Researcher: The target is an adhesin from Rummeliibacillus.

Target sequence: MKMTEQASEFFKKEMEENNYDTIRFYNLAGCCHPTLTAEFEPAEPGDKIEIVEGIQIAIEQAVVDDLKDITIGIDQSKDEVELILDGYIIPEACNCEEHEH

Starting minibinder sequence: QQYQRVFFNRMSKYFDEALEFVRENYGRKGLSFDELFEEAFRRFLERARAEGRSFSSSYRSFHYRVFRRRFLKLFEELLQ

Backbone model:
Amino acid sequence: MKMTEQASEFFKKEMEENNYDTIRFYNLAGCCHPTLTAEFEPAEPGDKIEIVEGIQIAIEQAVVDDLKDITIGIDQSKDEVELILDGYIIPEACNCEEHEH
Amino acid sequence: QQYQRVFFNRMSKYFDEALEFVRENYGRKGLSFDELFEEAFRRFLERARAEGRSFSSSYRSFHYRVFRRRFLKLFEELLQ
Repeated sequence: MKMTEQASEFFKKEMEENNYDTIRFYNLAGCCHPTLTAEFEPAEPGDKIEIVEGIQIAIEQAVVDDLKDITIGIDQSKDEVELILDGYIIPEACNCEEHEH
Repeated sequence: QQYQRVFFNRMSKYFDEALEFVRENYGRKGLSFDELFEEAFRRFLERARAEGRSFSSSYRSFHYRVFRRRFLKLFEELLQ
């Protein structure tokens, strides 16, 4: 797992200003497929811990394989800051018609 | 390789502030589970607006889902 300089600078600033110590990645439950989510939240038991550019990353076991070779980037072009995960593959769709697929 | 845009909750501190309302009001007579959740989330939205943050409908929906996850975790803790 790697991180762009822009993402690293943003996270370090945000974490210092708000006293966050961890970025947690996990699947937020959904009908068709889980939504990969990131937030400033403490690690949970069983999470894989990685240190990237001095930043603690906690990864829910369910998404460890999906995230192992990614590069974390950031898009600050809008009011809402988004992560760009280069190398992340969208999980297979479910058969729930009202959502997609 | 392909990449994905991932929703990122940078509002964790403001979630924590809004969830203090839940801790202070849990068990109060006349408040249902739904009333407690909706008021706490409304407080989050107002706090975010005060910081100059407004959300697209997709990001409002995202924050609702994440806040609900955190609310349920807190509620289970308080039931113990």

Modeller: Every structure and effect here comes from computational prediction rather than measurement.

Researcher: The first candidate is Q4->M/R5->F/S12->L. Binder Q4 pairs backbones with target L85 and touches Y88 and I90, R5 forms salt bridges with target D75 and E82, and S12 meets target Y20 and F40. Should I expect a boost in binding?

Modeller: No, expect a steep decline. The pose shifts: M4 loses steady contact, L12 only grazes the target, and F5 moves onto target L36, L83 and L85, where binder V6 normally sits. The new ring may pull the strand out of register, though no swap is isolated. The start remains the working design.

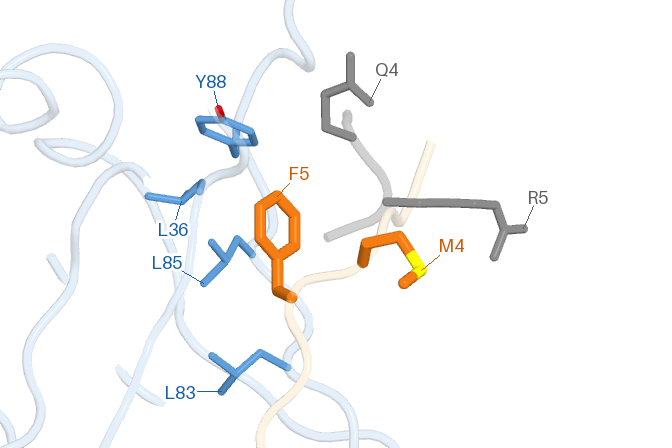
R5->F and Q4->M near target L36, L83, L85 and Y88, with the old binder overlaid on the new pose, old side chains gray, new ones orange and target residues blue. In every panel, a dashed line is a polar contact in that particular model; the text counts only contacts that most of the models share.

Researcher: Is R5->M/V6->P/R65->Y tolerated without loss of affinity? Beside the salt-bridging R5, binder V6 touches target L36, T37 and L85 and pairs backbones with L83. Binder R65 meets target L28 and A29.

Modeller: No, predicted affinity falls sharply, and no reliable pose emerges. Proline lacks an amide hydrogen, so it plausibly disrupts strand pairing, but the other swaps may contribute.

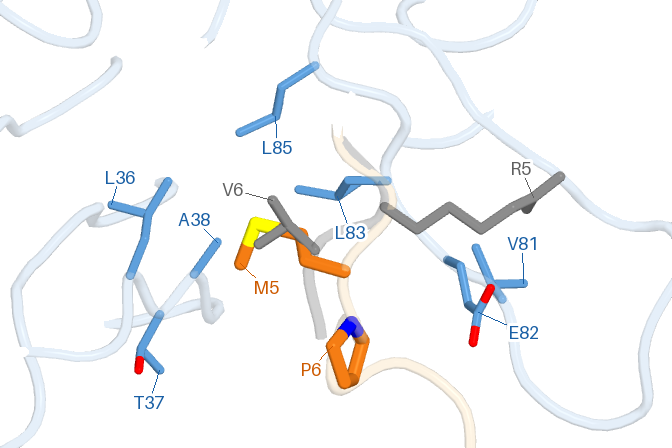
R5->M and V6->P, with target L36, T37, E82, L83 and L85.

Researcher: Does F8->I/S54->N/V66->K strengthen or weaken binding? Binder F8 nestles among target F11, A38, E39, F40 and L83, while binder S54 and V66 make only glancing contact.

Modeller: It is predicted to weaken it. In a shifted pose, I8 touches target F10, F40 and L83, and K66 bridges to target E39 and E41. Isoleucine may fill the aromatic pocket poorly, or the new charge may draw the binder aside.

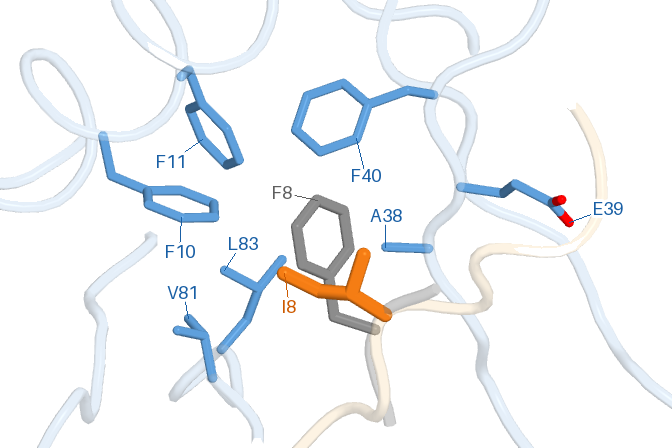
F8->I among target F10, F11, F40 and L83.

Researcher: Should I expect Q4->N to boost binding? This shortens the glutamine lying against target Y88 and I90.

Modeller: Yes, a boost is predicted, and this becomes the working design. N4 keeps the backbone bond to target L85 but gives up that packing. Binder F7 trades its backbone bond with target A38 for contact with E82, and binder F8 reaches target F10. The strand may settle better, though the contacts offer no clear explanation.

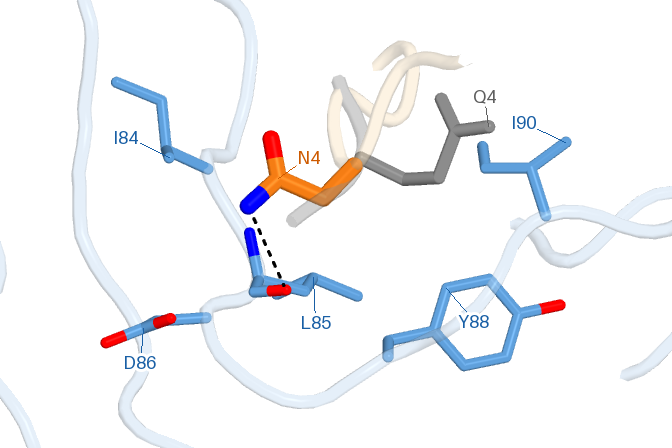
Q4->N beside target L85, Y88 and I90.

Researcher: Binder R10 rests on target F10 and V81 and forms a salt bridge with E14. Is R10->Y tolerated?

Modeller: No, much predicted affinity is lost. Tyrosine keeps the packing and adds target F40, but the salt bridge disappears. Positive charge seems to matter more here than extra aromatic surface.

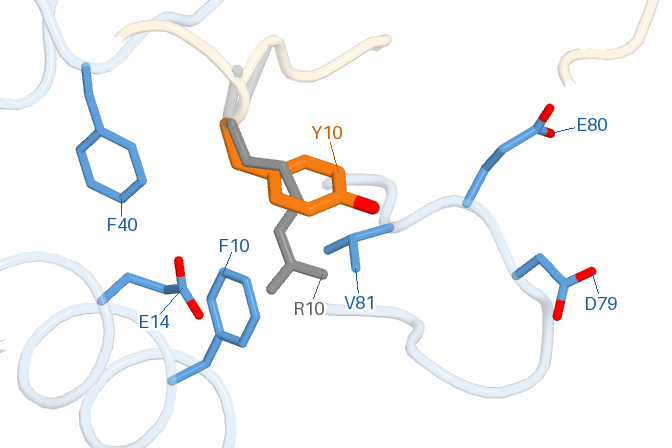
R10->Y with target F10, E14, F40 and V81.

Researcher: Binder Y59, in the third helix, leans on target E80 and hydrogen-bonds to the V81 backbone. Does Y59->N strengthen or weaken binding?

Modeller: It is predicted to weaken it. N59 still touches target E80 and hydrogen-bonds to it, but loses V81, probably because asparagine lacks tyrosine's reach.

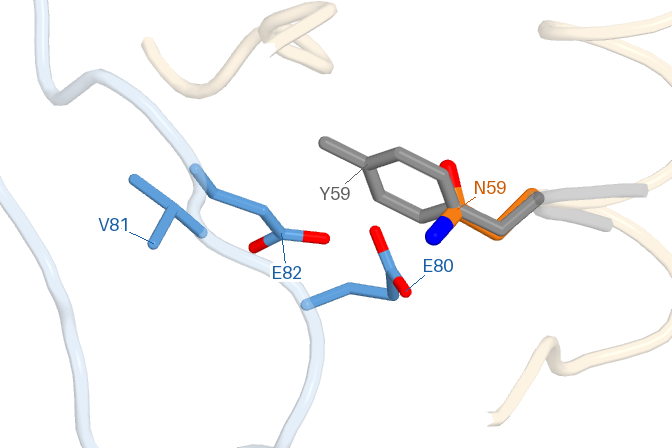
Y59->N beside target E80, V81 and E82.

Researcher: Should I expect a boost from N4->V/R10->M/S56->V? Binder N4 pairs with target L85, R10 bridges to target E14, and S56 hydrogen-bonds to target E80.

Modeller: No, expect a large decline. V4 gains packing against target Y88 and I90, and M10 lies against target F10, E14, F40 and V81, but the salt bridge is gone and V56 loses steady contact. The lost polar bonds probably outweigh the added packing.

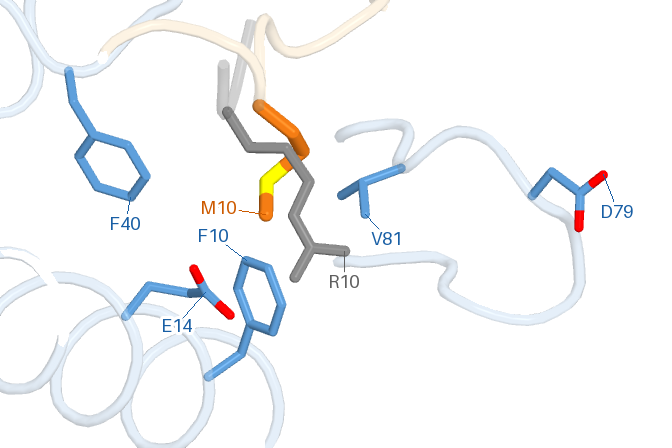
R10->M with target F10, E14, F40 and V81.

Researcher: Binder F7 lies against target E82. Is F7->I tolerated without loss of affinity?

Modeller: No, predicted affinity drops. I7 only skims the target. Binder F8 gains a backbone bond to target V81, while binder S56 and Y59 lose hydrogen bonds to target E80 and V81, respectively. Isoleucine's branching next to the backbone may disturb the local fit.

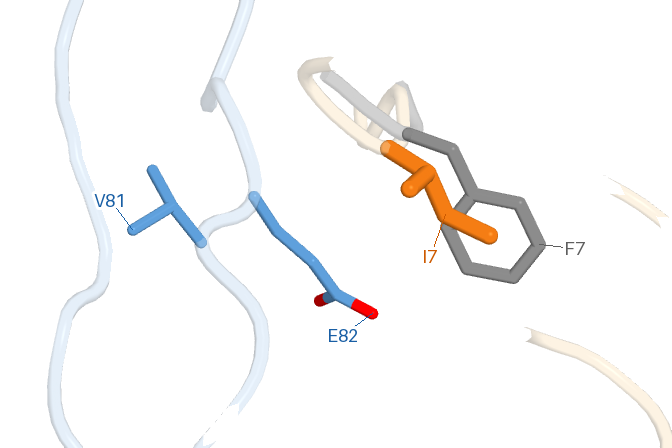
F7->I beside target V81 and E82.

Researcher: Which way does V6->I/F7->K/F67->V move binding? Binder V6 sits on target L36, T37 and L85, F7 touches target E82, and F67 has no lasting target contact.

Modeller: Toward weaker predicted binding. I6 adds packing with target F25 and L83, K7 makes only faint contact, and V67 stays off the interface. Shrinking F67 might loosen the binder's own fold, but these effects cannot be separated.

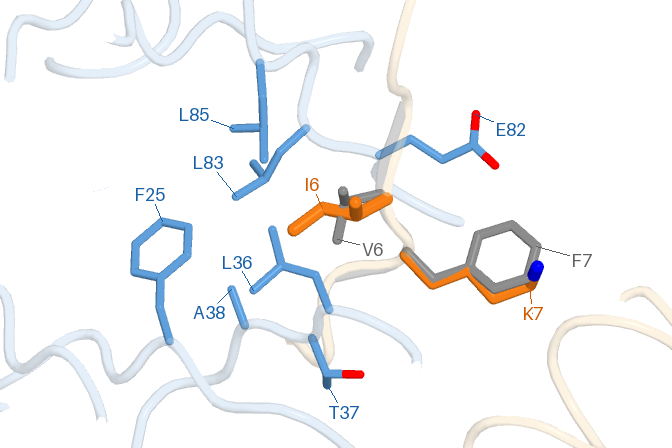
V6->I and F7->K near target F25, L36, E82, L83 and L85.

Researcher: Should I expect R10->N to help? It replaces the arginine spanning target F10, E14 and V81.

Modeller: No, expect a decline. The short, neutral asparagine hardly reaches those residues. As with tyrosine and methionine, the salt bridge is missing, suggesting that this position needs both length and positive charge.

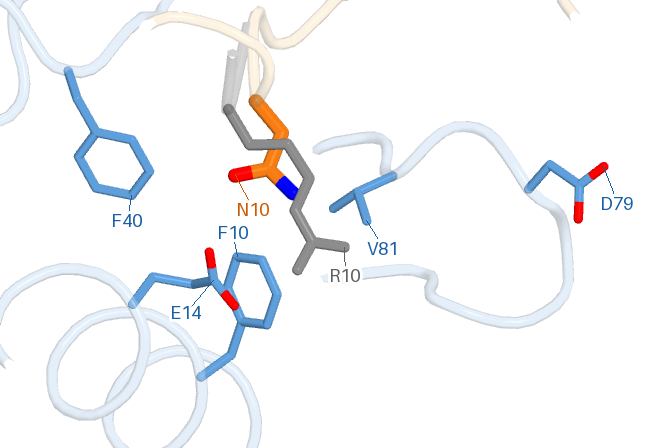
R10->N with target F10, E14, F40 and V81.

Researcher: Is Y3->A/V6->I/R69->H tolerated? Binder Y3 now lacks steady contact, and V6 sits on target L36, T37 and L85. Binder R69 touches target Y26 and L28 and bridges to E39, E41 and E44, but lies near the positive target R24.

Modeller: Yes, and predicted affinity even improves, so all three swaps join the working design. A3 brushes target Y88, I6 fits against target L36, L83 and L85, and H69 keeps target Y26 and L28 without the salt bridges. Binder F8 gains target I23 and V81, including a backbone bond to V81. Fuller hydrophobic packing and less repulsion from target R24 could both contribute.

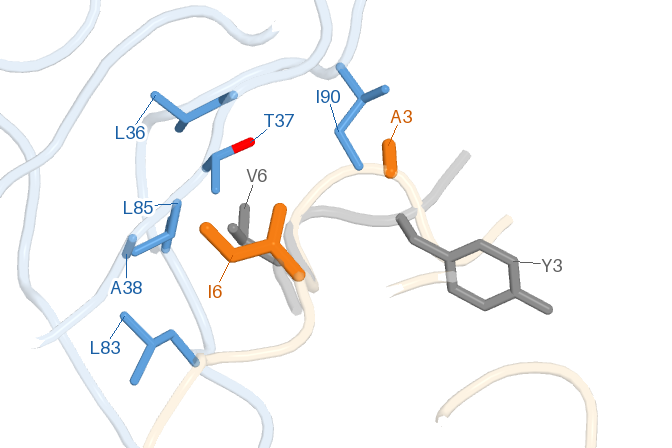
V6->I and Y3->A near target L36, L83, L85 and I90.

Researcher: Does F7->K/N9->A/Y59->N strengthen or weaken binding? Binder F7 touches target E82, N9 hydrogen-bonds to target A38 and E39, and Y59 rests on target E80.

Modeller: It is predicted to weaken it greatly, with no dependable pose to inspect. Y59->N is unfavorable alone in an earlier candidate, and removing the N9 amide may compound that.

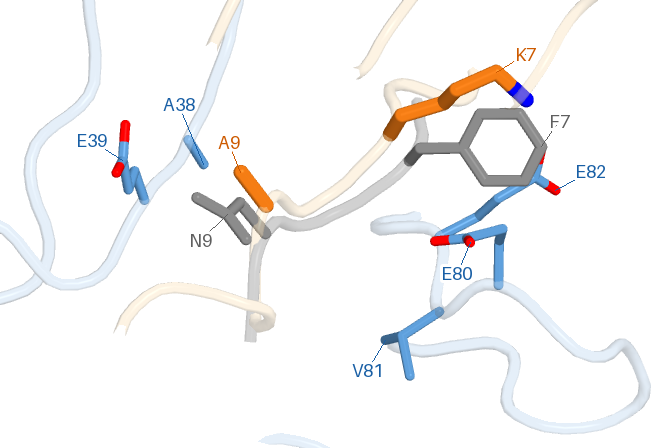
N9->A and F7->K, with target A38, E39 and E82.

Researcher: Should I expect a boost from R5->M/S54->N/R65->F? Binder R5 bridges to target D75 and E82 and touches I84, the S54 backbone bonds to target D79, and R65 grazes target L28.

Modeller: No, expect a decline. M5 touches target D75, E82 and I84 but cannot pair charges, and F65 stays marginal. Binder N54 and R53 lose their bonds to target D79. Poorer pairing with this acidic stretch is a likely cause.

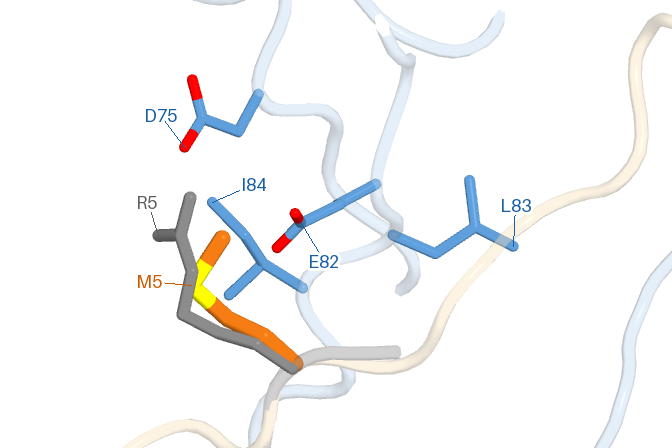
R5->M beside target D75, E82 and I84.

Researcher: Is N9->A tolerated alone? The asparagine pairs backbones with target A38 and hydrogen-bonds to E39.

Modeller: No, predicted affinity falls steeply. A9 keeps the backbone pairing and still touches target E39, but loses the hydrogen bond to it. Binder S12 also loses its bond to target E41. The N9 side chain appears to anchor this polar patch.

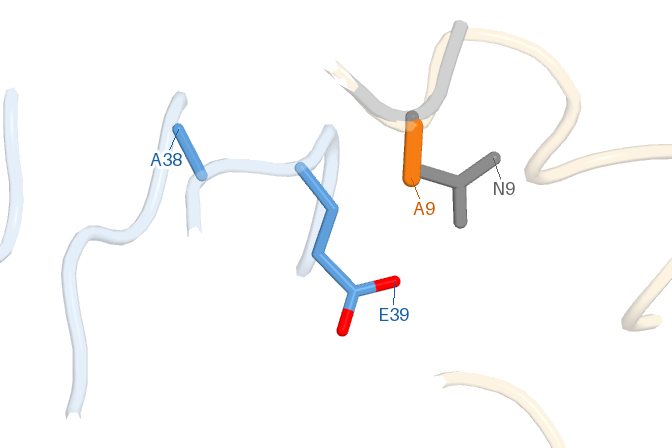
N9->A beside target A38 and E39.

Researcher: Binder N25, in the first helix, has no steady target contact. Does N25->Q strengthen or weaken binding?

Modeller: Neither; predicted binding stays about the same, presumably because Q25 is also off the interface. The swap is not kept.

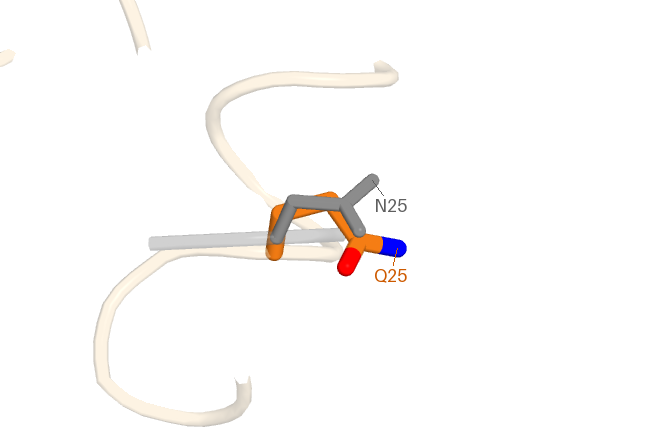
N25->Q, with no target residue close enough to draw.

Researcher: Should I expect F7->K alone to boost binding? It removes the ring lying on target E82.

Modeller: No, expect essentially no change, and the working design keeps F7. K7 only brushes target A38 and E82, forming no salt bridge. Binder F8 loses its backbone bond to target V81 while binder Y59 regains a bond there. The ring seems dispensable in this design, perhaps because nearby contacts compensate.

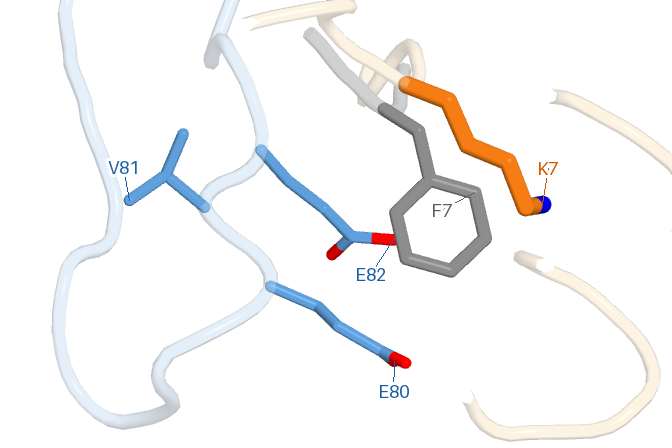
F7->K near target E80, V81 and E82.

Researcher: Binder Q2 makes no lasting contact with the target. Is Q2->P tolerated?

Modeller: Yes, with predicted affinity about unchanged, though it is not carried forward. P2 also stays free of the target. Proline is probably harmless here because it precedes the paired strand.

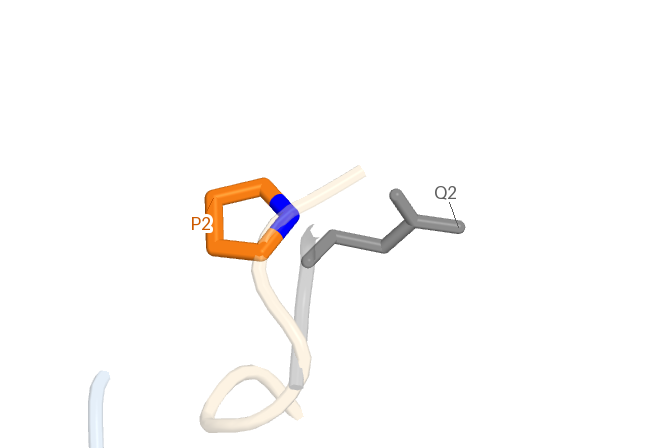
Q2->P, with no target residue near enough to show.

Researcher: Does N9->Y/K13->F/R70->H strengthen or weaken binding? Binder N9 bonds to target A38 and E39, K13 lies along target N18 and Y20, and R70 bridges to target E41.

Modeller: It is predicted to weaken it severely. Y9 keeps the backbone pairing but loses the hydrogen bond to target E39, F13 disengages, and H70 exchanges the salt bridge for a hydrogen bond to target E39. Binder S12 also loses contacts with target Y20 and F40. This fits a need for N9, though all three swaps may contribute.

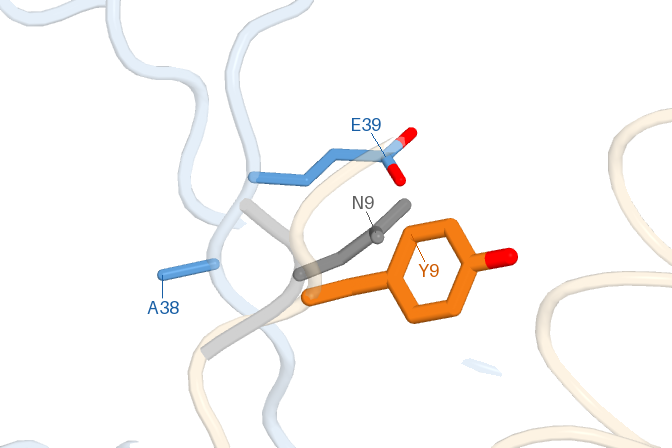
N9->Y beside target A38 and E39.

Researcher: Should I expect a boost from Q2->M/A3->Q/F7->M? Binder Q2 is free of the target, A3 brushes target Y88, and F7 touches target E82.

Modeller: No, expect about the same binding, so the working design stands. M2 and Q3 make no steady contact, and M7 only grazes target A38. These side chains probably contribute little directly.

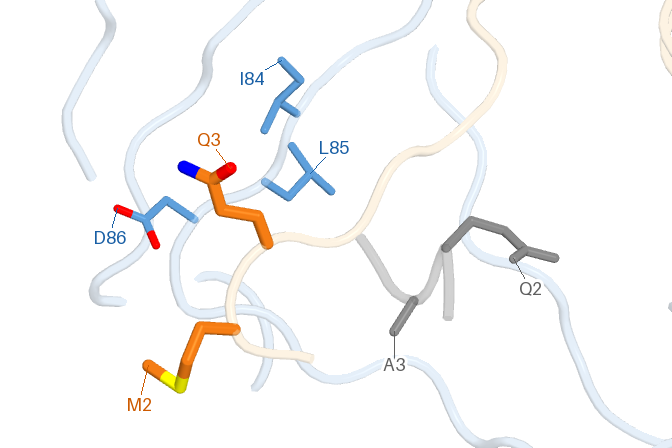
A3->Q and Q2->M near target I84, L85 and D86, with the old binder overlaid on the new pose.

Researcher: Which design is best overall?

Modeller: The one carrying Y3->A/Q4->N/V6->I/R69->H. It is predicted to bind far better than the start, with a confidently modelled interface.

Final sequence: QQANRIFFNRMSKYFDEALEFVRENYGRKGLSFDELFEEAFRRFLERARAEGRSFSSSYRSFHYRVFRHRFLKLFEELLQ

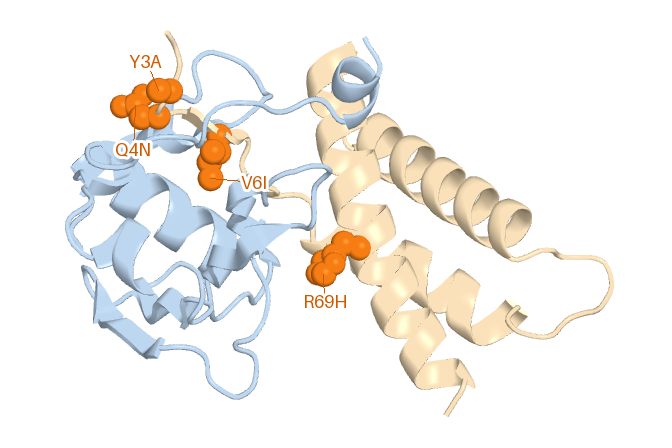
The whole final complex, with the target pale blue, the binder pale orange and side chains that differ from the start as orange spheres.

Researcher: What does this target want from a binder?

Modeller: The predictions favor an extended binder segment whose backbone pairs with target L85, L83, V81 and A38 through positions 4, 6, 8 and 9. They prefer asparagine to glutamine at 4. The best design fills the hydrophobic surface with isoleucine at 6 and phenylalanine at 8, and sets histidine 69 against target Y26 and L28, although those three positions never change alone.

Around that core, they favor partners for the target's acids. The clearest are binder N9 for target E39 and binder R10 for target E14 and D79. Tyrosine is preferred to asparagine at binder 59, beside target E80. Combined swaps also suggest keeping binder R5 for target D75 and E82, along with the polar contacts of binder S12, K13, S56 and R70.

Binder positions 2, 3 and 25 look permissive, and 7 accepts lysine or methionine, although isoleucine there lowers predicted binding in an earlier design. The predictions argue against proline within the paired strand, and above all against trading the polar bonds at 9 and 10 for hydrophobic contact.